Q: What is the target?

A: A DUF1311 domain-containing protein from Alphaproteobacteria, or possibly one domain of it.

Q: The target sequence is: MKMIAAAVAVFVMTAPAWADMPIYDVKKHCDAVAAFGGTPSQSILNGCLNMEQSAYDRLKPVWNTLPTAMQNHCDQVATFGGGGSYSLLSGCVDQEISAAKANENFRFKR
The starting 72-residue minibinder is: MDKEKEEIMEYFVIYFRLKVDIYFKLYLKSKGLNPDDLDKLDDEDKKDVEEFLRKIIDETFPKLLKALEKKS
Where do they meet?

A: At a largely helical site that includes target residues F36, M51, V77, L88 and Q95, with F80 and G81 in a loop. All structures, and all verdicts on whether binding rises, falls or holds, are computed rather than measured. Each step mutates the template, the best binder so far.

Q: First comes F52E, in binder helix 2, where F52 rests against target F36. What's the predicted effect on binding?

A: Negative. No reliable pose emerges. A negative charge may be unwelcome beside this aromatic ring and the neighboring glycine loop.

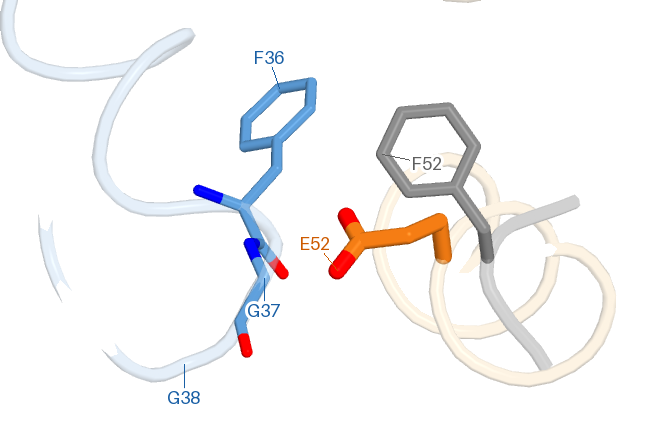
F52E near target F36, G37 and G38, with the old side chain gray, the new one orange and target residues blue. Dashes in these pictures mark polar contacts in a single prediction; the text counts only contacts that most of the models share.

Q: Next are R17M and L18Y, in helix 1. R17 hydrogen-bonds to target Q95, and L18 lies over G91 and C92. Which way does predicted binding move?

A: Sharply downward, with no dependable pose. Methionine cannot replace that hydrogen bond, and tyrosine may crowd the target helix; either could be responsible.

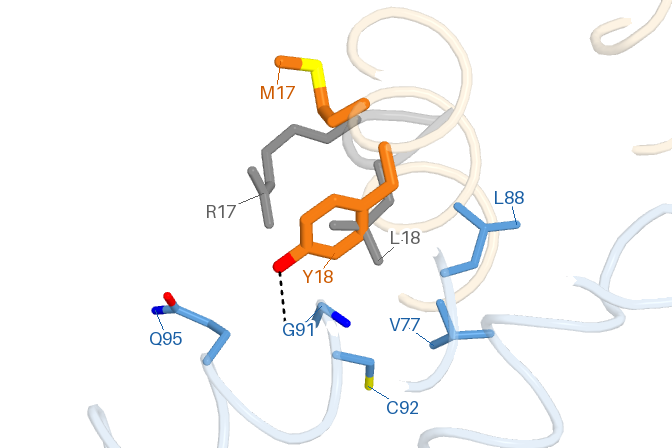
R17M and L18Y near target G91, C92 and Q95.

Q: F12M and R17Y alter contacts with target F80 and Q95, respectively. Is this variant expected to hold on more tightly?

A: Seemingly not; its grip loosens. M12 still meets F80, but Y17 leans on Q95 without a hydrogen bond. Other contacts come and go, so that lost bond is only one possible cause.

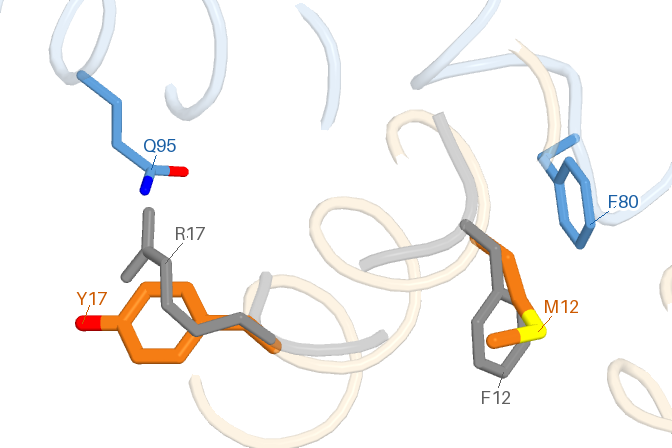
F12M and R17Y with target F80 and Q95.

Q: What is the predicted effect of Y11L with F12N? Y11 touches target H73, Q76 and F80, and F12 also meets F80.

A: Strongly negative, and the binder's placement is uncertain. Removing both rings probably leaves F80 poorly covered.

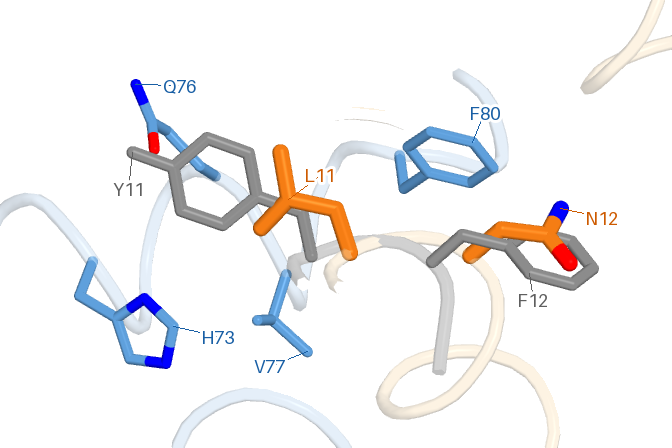
Y11L and F12N near target H73, Q76 and F80.

Q: Now Y15W and L64F. Y15 sits against target F80, G81 and L88, while L64 grazes F80. In which direction does modelled binding go?

A: Downward, without a trustworthy pose. Both side chains grow, and either may overfill the space around F80.

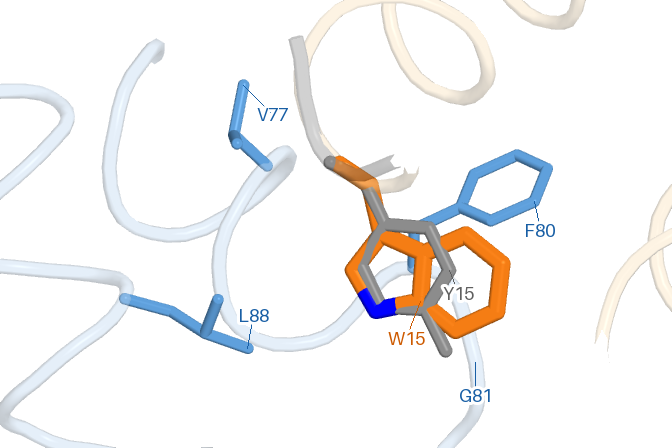
Y15W near target F80, G81 and L88.

Q: Y11W alone enlarges the ring facing target H73, Q76 and F80. Is a tighter hold predicted?

A: Seemingly not; the grip stays similar. W11 keeps Q76 and F80 and trades H73 for V77, suggesting room for different large side chains.

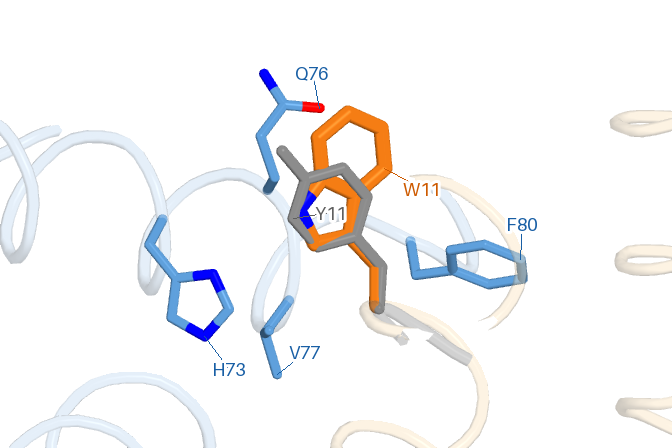
Y11W with target H73, Q76, V77 and F80.

Q: K55 lies against target F36, and L64 brushes F80. What's the computed effect of K55Q with L64A?

A: Negative, with no convincing pose. Lysine's long, positive side chain may suit the F36 ring better than glutamine, though trimming L64 could also matter.

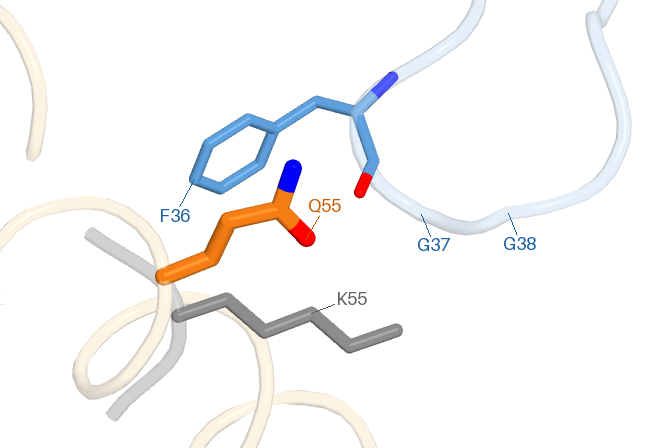
K55Q laid onto the template's pose, near target F36, G37 and G38.

Q: Take L18F and L64M, with L18 over target G91 and C92 and L64 at the edge of F80. Which way does the prediction go?

A: Downward, and the pose is unresolved. Both variants with a ring at 18 fare poorly, hinting at limited room, but neither isolates that mutation.

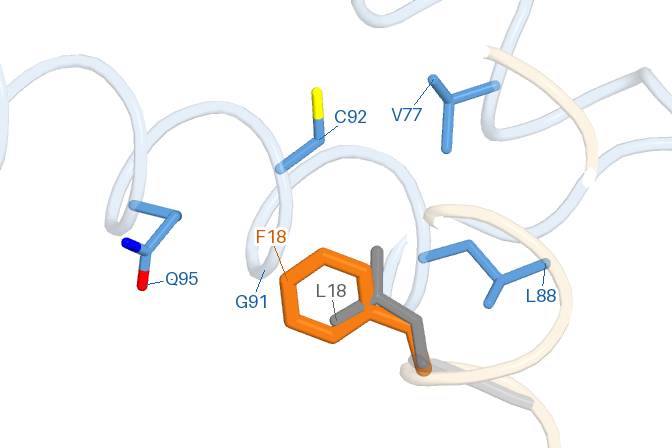
L18F near target L88, G91 and C92.

Q: I56Q puts a polar side chain where isoleucine meets target F36. Should this variant hold on more tightly?

A: Seemingly not; its predicted grip is much the same. Q56 only skims F36, while binder L26 picks up target I44. Close packing from position 56 looks dispensable.

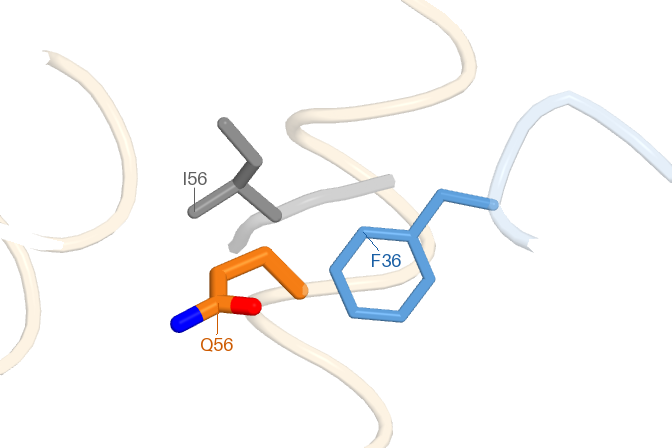
I56Q beside target F36.

Q: What's the predicted effect of F12L with Y15L? Both rings contact target F80, and Y15 also reaches G81 and L88.

A: Strongly negative, leaving no credible pose. Leucine is still hydrophobic, so the rings' size or flat shape probably matters.

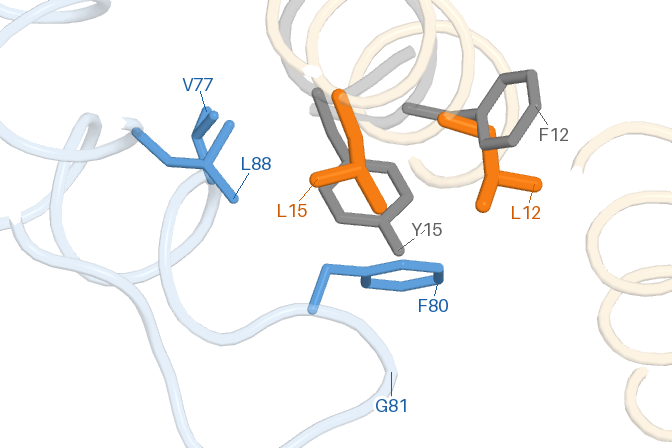
F12L and Y15L near target F80, G81 and L88.

Q: L26 covers target G47, C48 and M51, and K55 meets F36. Where do L26A and K55E take modelled binding?

A: Downward, with the placement in doubt. Alanine may leave a gap over the target helix, and glutamate brings negative charge near F36; their effects cannot be separated.

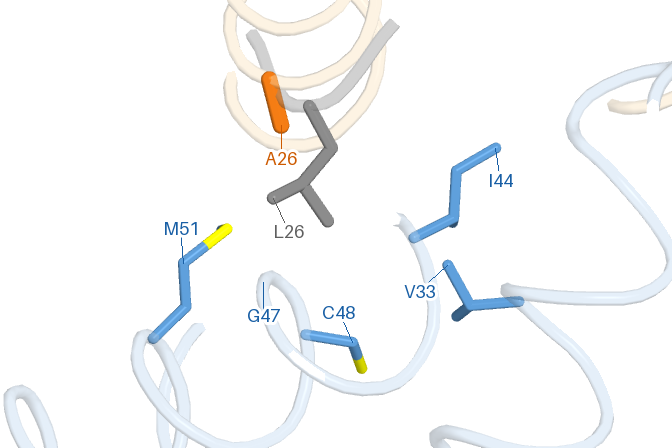
L26A near target G47, C48 and M51.

Q: Now E7K and I14T. E7 has no lasting target contact, and I14 touches target V77. Is a tighter hold expected?

A: Seemingly yes, and this becomes the template. K7 makes no lasting contact either, T14 keeps V77, and binder Y15 now reaches V77 too. The smaller threonine may let the helix settle, but the charge reversal could also contribute.

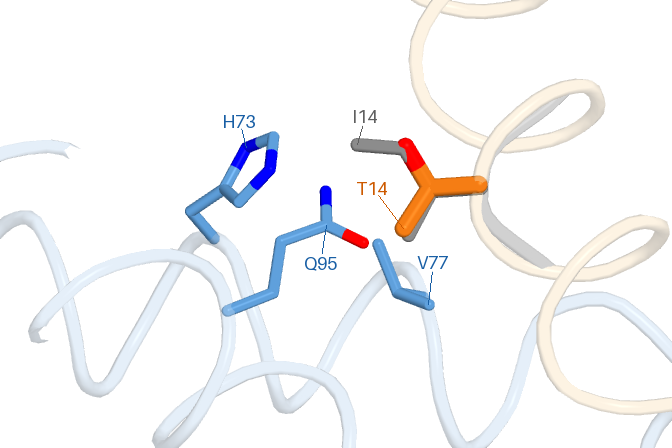
I14T with target H73, V77 and Q95.

Q: F12L is paired with E59V, altering contacts with target F80 and F36, respectively. What's the predicted effect?

A: Strongly negative, with no reliable pose. Every variant lacking F12 fares poorly, suggesting its ring matters, although each carries another mutation.

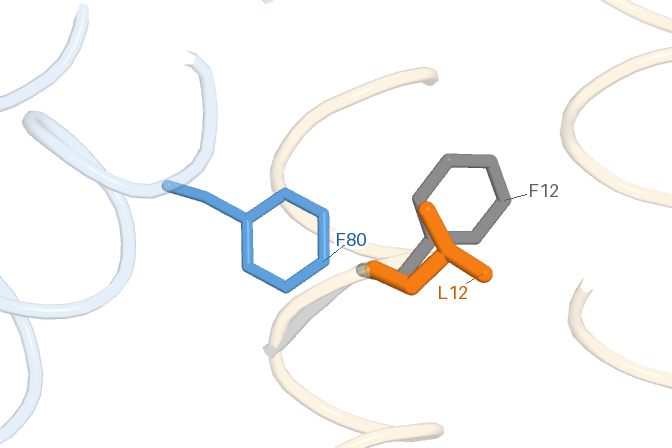
F12L beside target F80.

Q: F52R replaces the ring against target F36 with arginine. In which direction does computed binding move?

A: Sharply upward, and this is the new template. R52 only lightly touches F36 and G37, so contacts do not explain the gain. Given glutamate's result here, positive charge may be favored.

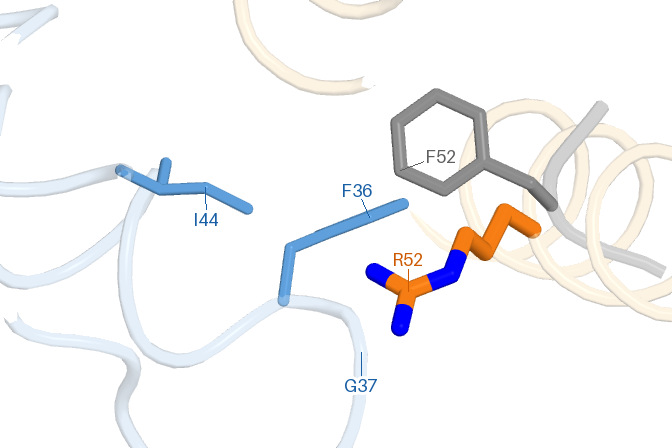
F52R with target F36, G37 and I44.

Q: I22 contacts target S87 and L88, and A67 just reaches F80. Are I22Q and A67R predicted to tighten the hold?

A: Seemingly not; it stays similar, so neither is kept. Q22 hydrogen-bonds to target H29 and E52 and meets M51 and L88. R67 lies against F80 and bonds to its backbone, while binder R52 bonds to the backbone of F36. The cost of shedding water from polar groups may offset these bonds.

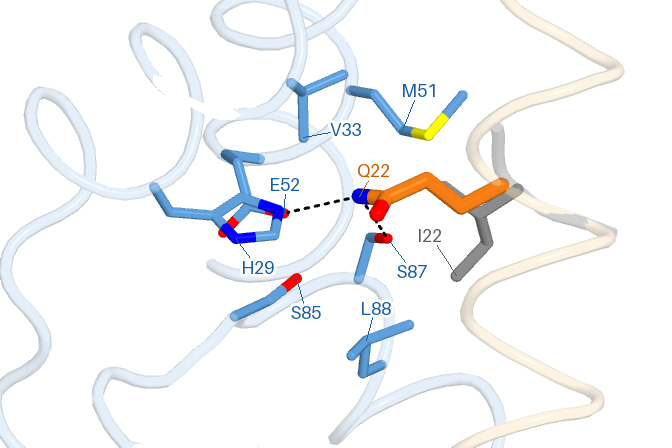
I22Q with target H29, M51, E52 and L88.

Q: Binder E51 has no persistent target contact. What's the predicted effect of E51S?

A: Neutral. Serine makes none either, as fits a position outside the interface.

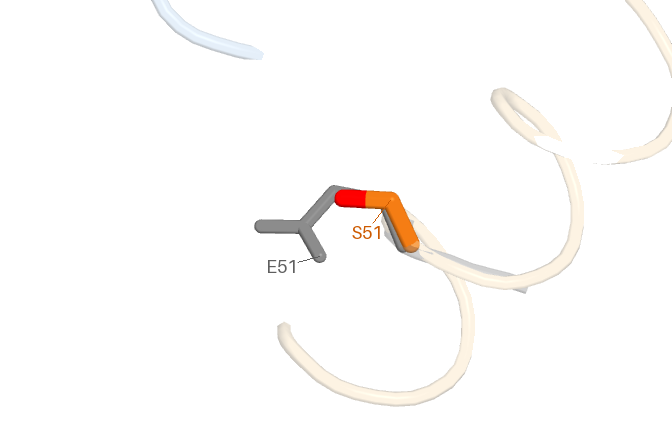
E51S, with no target residue close enough to be drawn.

Q: Y11 now touches target H73, Q76, V77 and F80, and E59 meets F36. Which way do Y11I and E59A move predicted binding?

A: Neither way, to any clear degree. I11 keeps Q76, V77 and F80, and A59 still meets F36. Position 11 apparently needs no ring, and position 59 no charge.

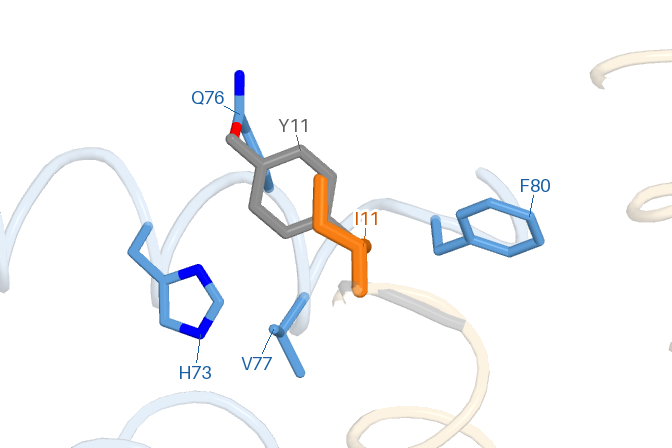
Y11I with target H73, Q76, V77 and F80.

Q: Y23 rests on target V33 and F36, and L26 on G47, C48 and M51. Are Y23H and L26D expected to give a tighter hold?

A: Seemingly not; the grip loosens greatly. The binder adopts a different pose, in which neither new residue keeps steady contact. This nonpolar patch probably disfavors polar replacements, especially a buried charge.

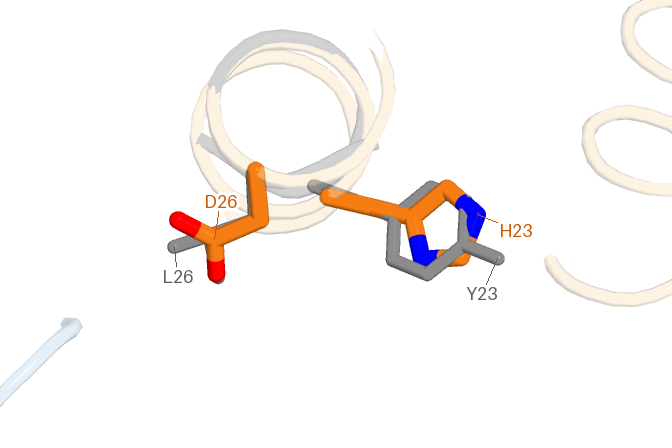
Y23H and L26D with the old and new binders superimposed, and no target residue close enough to be drawn.

Q: Which design is best overall?

A: The one carrying E7K, I14T and F52R, predicted to bind far better than the start, with a confidently modelled interface.

Its sequence is: MDKEKEKIMEYFVTYFRLKVDIYFKLYLKSKGLNPDDLDKLDDEDKKDVEERLRKIIDETFPKLLKALEKKS

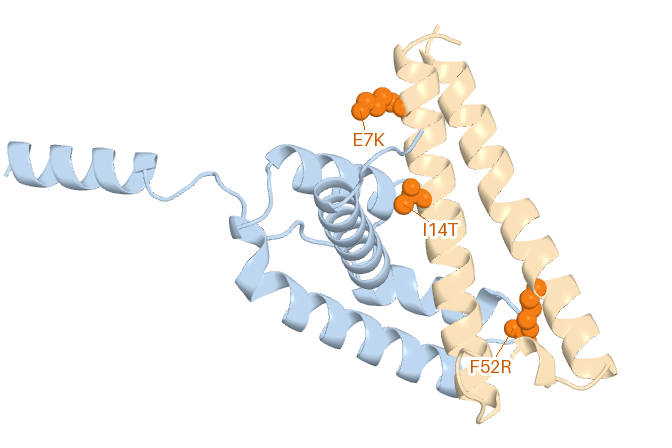
The final complex, with the target pale blue, the binder pale orange and side chains that differ from the start as orange spheres.

Q: What does this target want from a binder?

A: The predictions favor a mostly hydrophobic face on binder helix 1: rings at 12 and 15 around target F80, leucine at 18 over G91 and C92, and Y23 and L26 across V33, F36 and M51. They also favor binder R17 bonding to target Q95. These preferences come from paired mutations, so individual contributions are uncertain.

On helix 2, arginine at 52 is the clearest single gain, and K55 looks worth keeping beside target F36. Binder K63 retains its bond to the backbone of target G81. Lysine at 7 and threonine at 14 are favored as a pair, while positions 11, 22, 51, 56 and 59 tolerate some change.

The predictions discourage glutamate at 52 and, more tentatively, acidic residues at 26 or 55, alanine at 26, rings at 18, and stripping the rings that surround target F80.